# Mutational analysis of a minibinder against a cupin protein

The surface covered by the binder consisted of β-strands and adjoining loops on a mannose-6-phosphate isomerase-like protein of the cupin superfamily, from Alphaproteobacteria. It offered a mixture of nonpolar side chains, charged groups and accessible backbone.

Target: MDDTTPGQDAKTAKASANAPRSSDTIRHPLMDVAARLSREAPFETVFESPEVSIELYAPVGADMQKPHDRDELYIIASGEGTFSRGDELVPFAQGDLLFVPAHVPHRFETFSDDFRTWVIFYGDKRGK

Starting binder: QLPLDLNFSPEEREALREAKRRIRAEEDKLAAAGLEDDPEARERFVRFVKQAWKEFFAALRERRAQ

Folding the sequences together gives this model.
Amino acid sequence: MDDTTPGQDAKTAKASANAPRSSDTIRHPLMDVAARLSREAPFETVFESPEVSIELYAPVGADMQKPHDRDELYIIASGEGTFSRGDELVPFAQGDLLFVPAHVPHRFETFSDDFRTWVIFYGDKRGK
Amino acid sequence: QLPLDLNFSPEEREALREAKRRIRAEEDKLAAAGLEDDPEARERFVRFVKQAWKEFFAALRERRAQ
């Protein structure tokens, strides 16, 4: 009997029945994490706690995400493009920080083929 | 290359809304047909999105050059 590790969020990694503990790995090399992404799962969570979740996100072709129930930060790991939040549109490039309040519509509207971003969800929907 | 200052006039903001409406409508067609995961349909949608933004930014640059 395979006992799936509890504690995986709704974006549970599909690769292993033995999910790593979130604090076991100090370093998450960008290209190693990126190599595990796919069109079907363009994201991978690398850190999870009750108040913070961190993933790498690399949409393919179009960003079809929906508003989230937590505040989020994007730290652009590679690439460039344009990002919308509500009725605002801004350019972005590697190294930029973007902020989106919980429940606000947003999308990466245009982006280079090598676009990758860290996403930090924080403030937990329970504290909302 | 994208403009550094995307501080839109009211006319430019309406053009932005129209581009976003066109893309949303095309996305809704994909969803209604059940084709969001079909590779060929998804690729056509991606090309539509890229074209819509290309047109928007071309028009924006042309207007601001006047």

All structures and outcomes described here were computed, and none was measured in an experiment. Each mutant of the 66-residue, two-helix binder was compared with the reference, the best design up to that point. The first reference was the starting binder, which could not be placed reliably on the target. Mutations always refer to binder residues.

Mutant 1. L4Y in the N-terminal loop was paired with E27D in helix 1, neither site having defined contacts. The pair was predicted to impair binding. The binder's position remained uncertain, leaving no structural explanation.

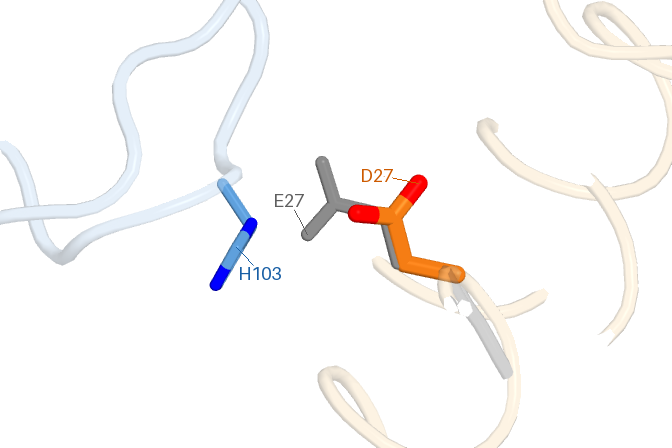
E27D near target His103, with the old binder laid onto the new pose (old side chain gray, new orange, target residues blue). Here and below, any dashes link polar atoms that lie close in one sampled model; the discussion ignores those that don't recur across predictions.

Mutant 2. L6Q made an N-terminal loop residue polar, and R13K exchanged one positive side chain for another in helix 1. Neither original residue had known partners. The mutant scored below the reference and also lacked a dependable binding mode.

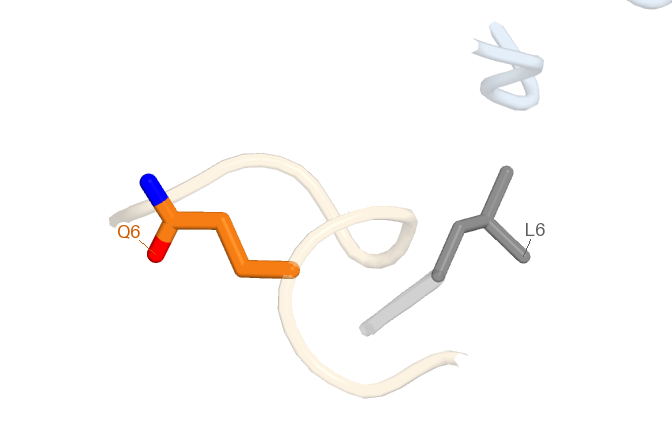
L6Q, with the old binder laid onto the new pose and no target residue close enough to draw.

Mutant 3. R24Y added an aromatic ring to helix 1, while W53M removed one from helix 2, again at sites without assigned contacts. Predicted affinity was lower. No trustworthy complex emerged to show why.

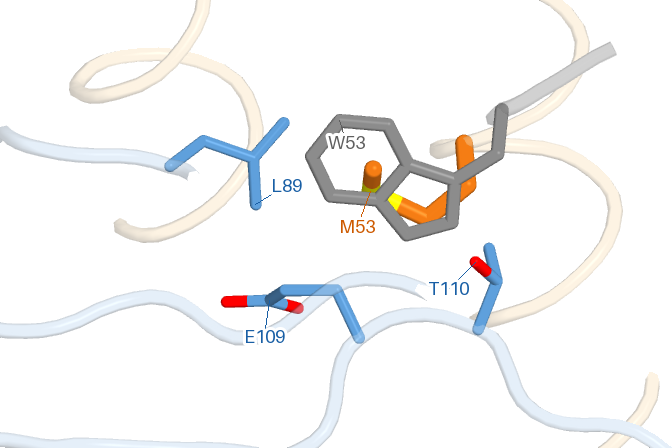
W53M with target Leu89, Glu109 and Thr110.

Mutant 4. L2Y in the N-terminal loop accompanied F57P in helix 2, both without established partners. The combination was predicted to be deleterious, and placement stayed ambiguous. Proline may have disturbed the helix, since it cannot donate a backbone hydrogen bond.

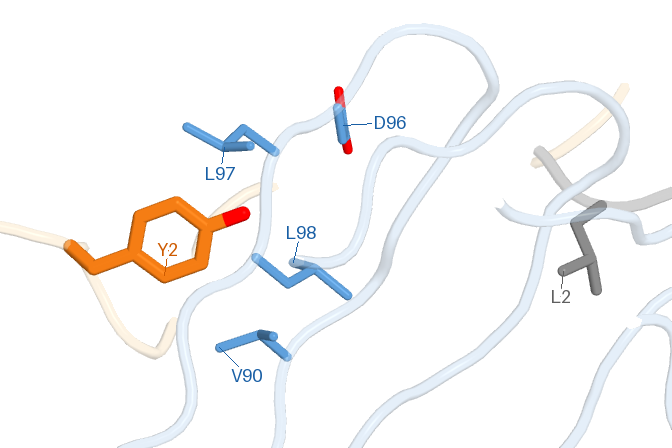
L2Y with target Val90, Asp96, Leu97 and Leu98, the old binder laid onto the new pose.

Mutant 5. L4T in the N-terminal loop and R42Y in helix 2 replaced two residues whose contacts were undefined. The modelled interface improved greatly, and this mutant became the reference. The binder now had a well-defined position, with its Tyr42 lying against target Arg39 and Met64 and hydrogen bonding to the backbone of Val60 and Ala62. Binder Thr4 made no lasting contact. Replacing a positive charge near target Arg39 with a neutral ring plausibly helped, although the mutations were not separated.

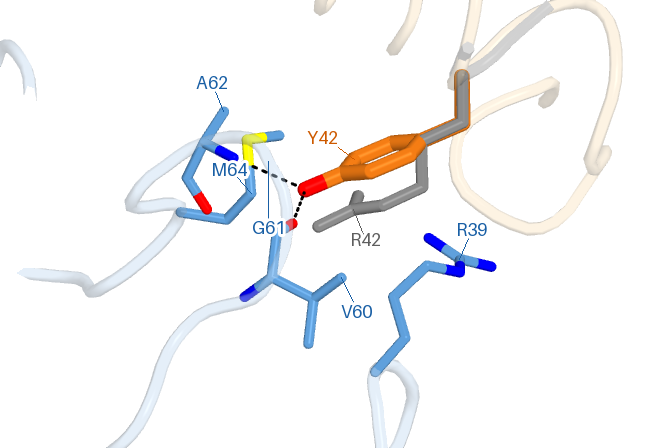
R42Y with target Arg39, Val60, Gly61, Ala62 and Met64.

Mutant 6. Y42S shortened the tyrosine beside target Arg39, Val60, Ala62 and Met64, and F57L replaced a ring resting on target Leu89. The mutant scored far below the reference and no longer docked reliably. Serine probably could not span the same distance, and leucine offered less packing surface; either could have been responsible.

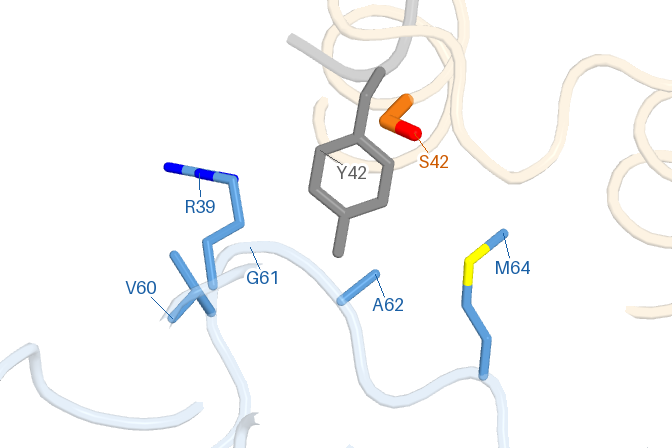
Y42S with target Arg39, Val60, Gly61, Ala62 and Met64.

Mutant 7. Two helix 1 residues were changed: L16N altered a contact with target Leu89, and R24V a side chain with no persistent partner. Predicted affinity was much lower, and the binding mode became uncertain. Polar asparagine was likely a poor neighbour for the target leucine, while valine may have weakened the helix.

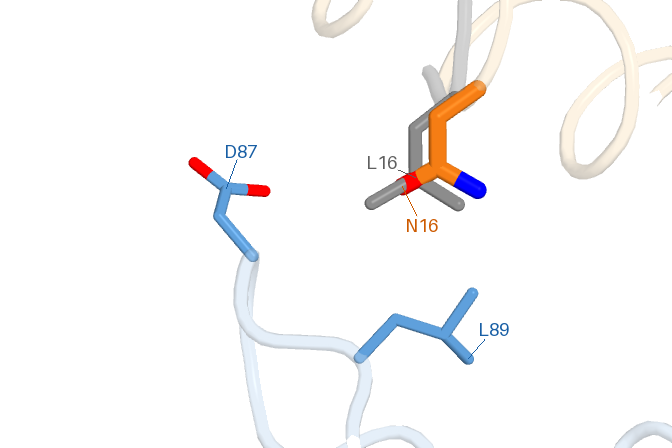
L16N with target Asp87 and Leu89.

Mutant 8. R24Y and W53M were tested again, now in a reference where binder Arg24 had no stable contact and Trp53 lay against target Glu109 and Thr110. The modelled interface deteriorated sharply, leaving no clear placement. Loss of the broad indole surface was a plausible cause, but the tyrosine could not be excluded.

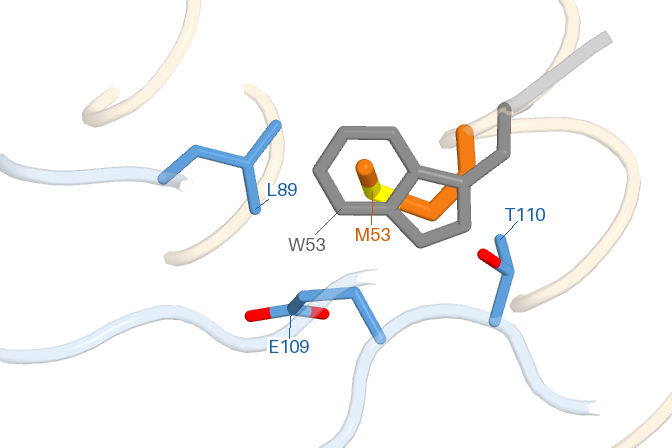
W53M with target Leu89, Glu109 and Thr110.

Mutant 9. L16F enlarged the residue touching target Leu89, and R24Y replaced the arginine that lacked a steady partner. The pair was predicted to be strongly beneficial and was carried forward in the new reference. Binder Phe16 extended across target Asp87, Glu88 and Leu89, and Tyr24 leaned on target Arg107. Binder Arg13 and Arg17 also gained packing against target Asp87. Some contacts were lost: binder Leu2 with target Pro91, Tyr42 with Met64, and Phe45 with Ala62.

The larger ring at position 16 probably covered the strand more fully, and tyrosine may have suited target Arg107 better than another positive charge. Neither could be credited alone, but the result pointed toward W53M as the liability in mutant 8.

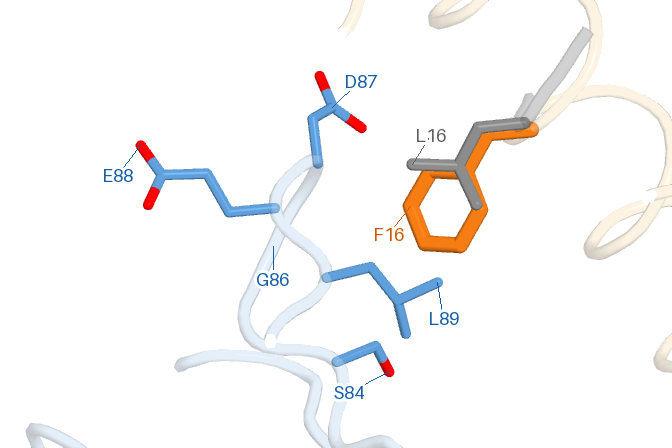
L16F with target Ser84, Gly86, Asp87, Glu88 and Leu89.

Mutant 10. R13K changed the arginine that lay against target Asp87 and hydrogen bonded to its backbone. W53M replaced the tryptophan that covered target Glu109 and Thr110 and bonded to the Glu109 backbone. Together they were predicted to impair binding. Binder Lys13 only grazed target Asp87, while Met53 kept the packing without the hydrogen bond. Binder Phe16 gained contacts with target Ser84 and Glu109, and Phe45 with Ala62, but these apparently did not make up for the lost backbone bonds.

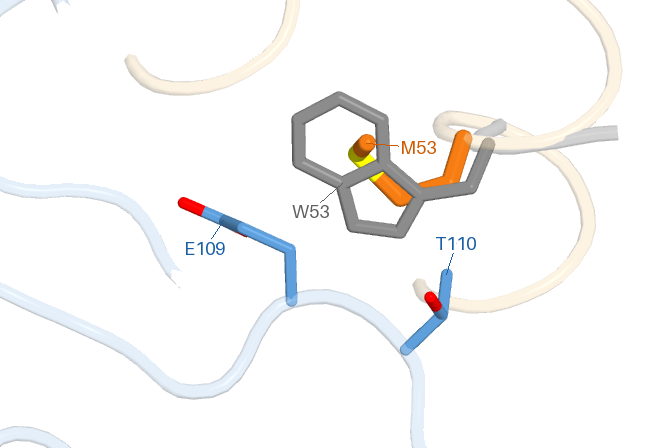
W53M with target Glu109 and Thr110.

Mutant 11. E27I replaced a glutamate that touched target Met64 and formed a salt bridge with Arg107, and F57M replaced the ring on target Leu89. Predicted affinity fell steeply, and the binder's location became unclear. Isoleucine could not form the salt bridge, and flexible methionine may have packed less well than phenylalanine.

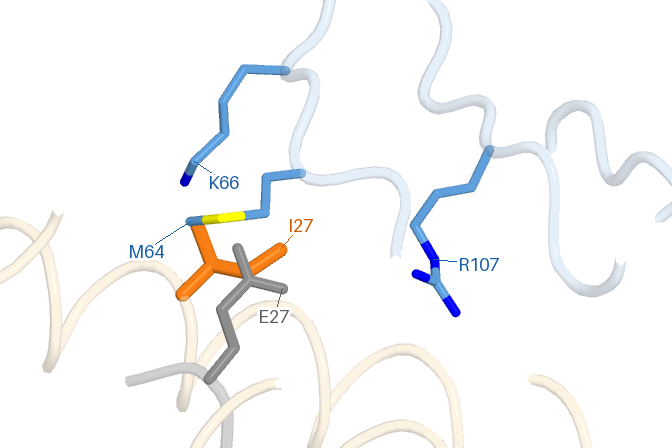
E27I with target Met64, Lys66 and Arg107.

Mutant 12. P3N altered a loop residue in marginal contact with target Pro91, and F45K a helix 2 residue resting on target Met64. This mutant scored well below the reference, with no dependable placement. Putting a charge against the nonpolar methionine seemed the likelier cause, though losing proline may also have loosened the loop.

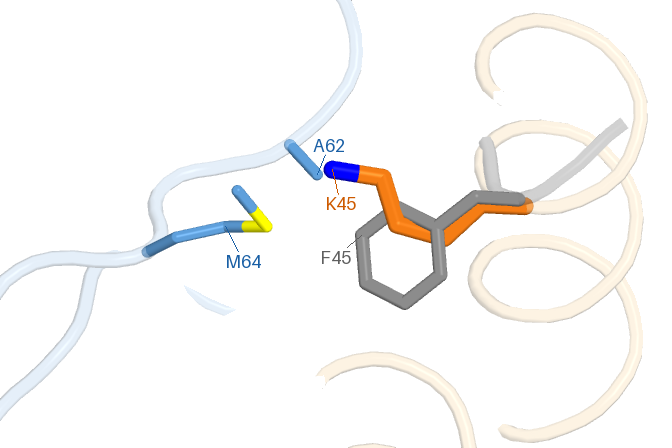
F45K with target Ala62 and Met64.

Mutant 13. Y24A removed the ring lying on target Arg107. E36S changed a residue in the loop between the helices whose backbone hydrogen bonded to target Arg39. The modelled interface deteriorated markedly, although the binder stayed docked. Its Ala24 had no lasting contact and Ser36 only brushed target Arg39, while its Phe45 regained target Ala62. Weakened contact with both target arginines probably accounted for the decline.

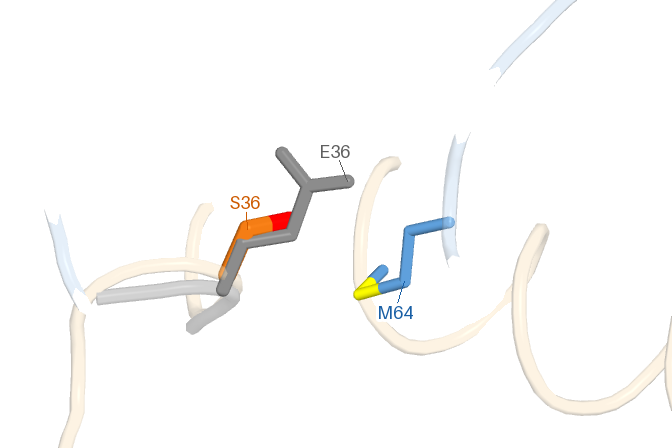
E36S with target Met64.

Mutant 14. F16Y added a hydroxyl to the ring covering target Asp87, Glu88 and Leu89. F56V shrank a helix 2 residue at the fringe of target Leu89. The pair was predicted to be highly deleterious, and no reliable complex formed. The hydroxyl may have been hard to accommodate, or binder Phe56 may have supported the binder's own fold.

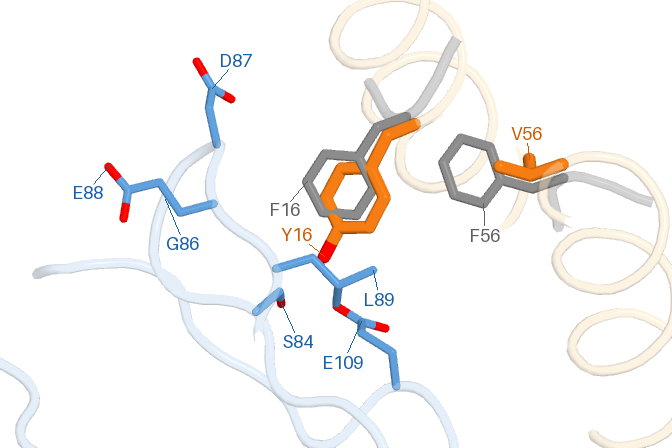
F16Y and F56V laid onto the reference pose, with target Ser84, Gly86, Asp87, Glu88, Leu89 and Glu109.

Mutant 15. L2A trimmed a loop contact with target Gly81, and V46M lengthened a helix 2 residue lying against target Gly61. They were predicted to impair binding severely, and the docked position became doubtful. Glycine lets a partner approach the backbone closely, so methionine may have been too long, while alanine may have been too short.

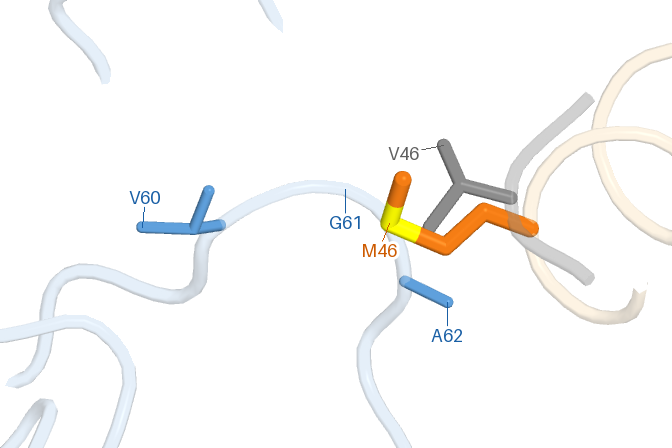
V46M with target Val60, Gly61 and Ala62.

Mutant 16. T4L and Y42R restored the starting residues. Binder Thr4 had no regular partner, whereas Tyr42 touched target Arg39 and bonded to the backbone of Val60 and Ala62. The reversal was predicted to be about neutral, and the reference was retained. Binder Leu4 remained unengaged. Arg42 kept the bond to target Ala62 but brought its charge close to target Arg39, and binder Arg13 lost its packing on target Asp87. The pair that had mattered greatly in mutant 5 thus appeared dispensable, perhaps because binder Phe16 and Tyr24 now helped hold the complex.

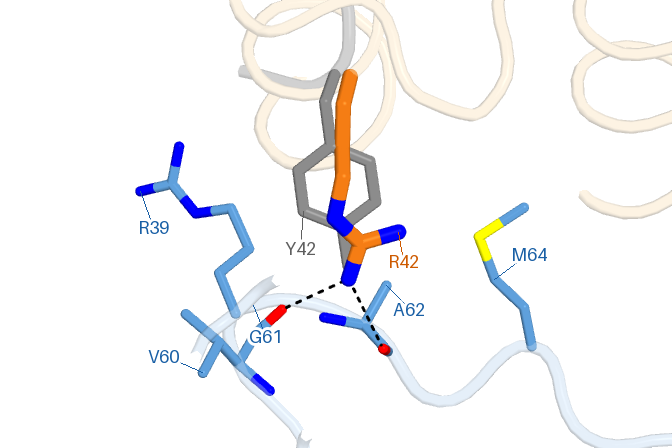
Y42R with target Arg39, Val60, Gly61, Ala62 and Met64.

Mutant 17. F16H and Y24W exchanged the rings that contacted target Asp87 to Leu89 and target Arg107, respectively. Predicted affinity was far lower, and the binder could not be positioned with confidence. Histidine may have been too small and polar, or tryptophan too bulky, suggesting that aromatic character alone was insufficient.

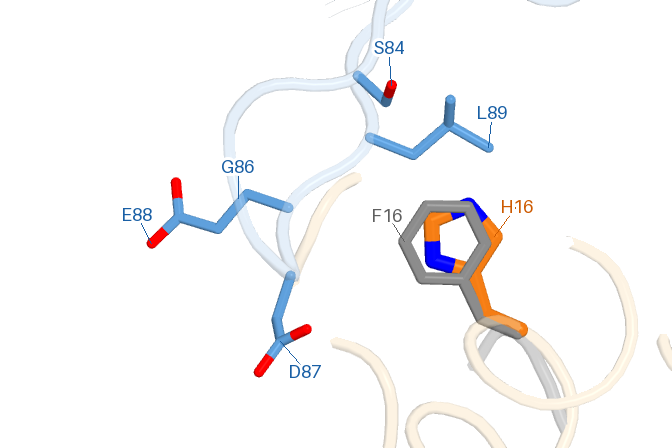
F16H laid onto the reference pose, with target Ser84, Gly86, Asp87, Glu88 and Leu89.

Mutant 18. F56L and F57M replaced adjacent helix 2 rings, the first just reaching target Leu89 and the second resting on it. The mutant scored far below the reference and lost its defined binding mode. Nonpolar substitutes apparently did not reproduce the rings' packing, whether against the target or within the binder.

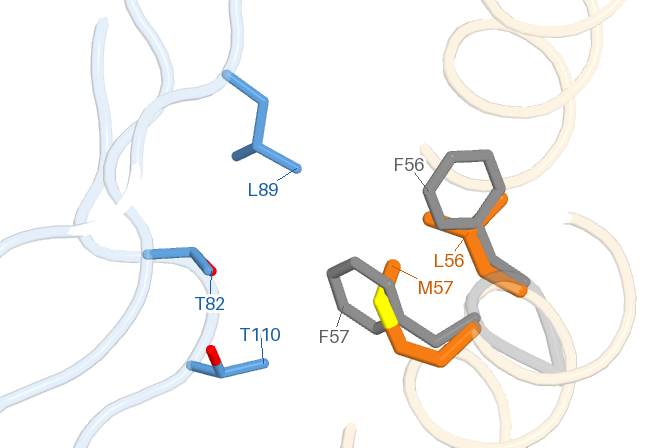
F57M and F56L laid onto the reference pose, with target Thr82, Leu89 and Thr110.

The best design was mutant 9, carrying L4T, L16F, R24Y and R42Y. It scored far above the starting binder and had a confidently modelled interface.

Final binder: QLPTDLNFSPEEREAFREAKRRIYAEEDKLAAAGLEDDPEAYERFVRFVKQAWKEFFAALRERRAQ

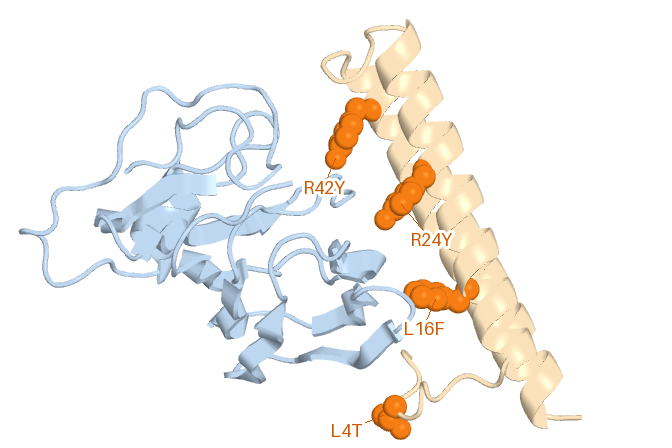
The final complex, with the target pale blue, the binder pale orange and side chains that differ from the start as orange spheres.

The predictions favored a nonpolar cluster around target Leu89, formed by binder Leu6, Phe8, Phe16 and Phe57, with Phe56 at its edge. Next to it, target Asp87 was met by positive side chains: binder Arg17 and Lys20 formed salt bridges, and Arg13 bonded to its backbone. Target Arg107 was paired with a ring and an acid, binder Tyr24 and Glu27. Binder Trp53 supplied both a broad surface and a hydrogen bond at target Glu109 and Thr110. Along the target loop from Val60 to Met64, the preferred design had compact Val46, aromatic Phe45 and a long hydrogen-bonding side chain at position 42, where tyrosine and arginine were comparable in the improved background.

Because mutations came in pairs, individual preferences remain inferences. The predictions argued against polar groups at binder position 16, charge at 45, extra length at 46, loss of the acid at 27, and replacement of the rings at 24, 53, 56 and 57, even with other nonpolar residues.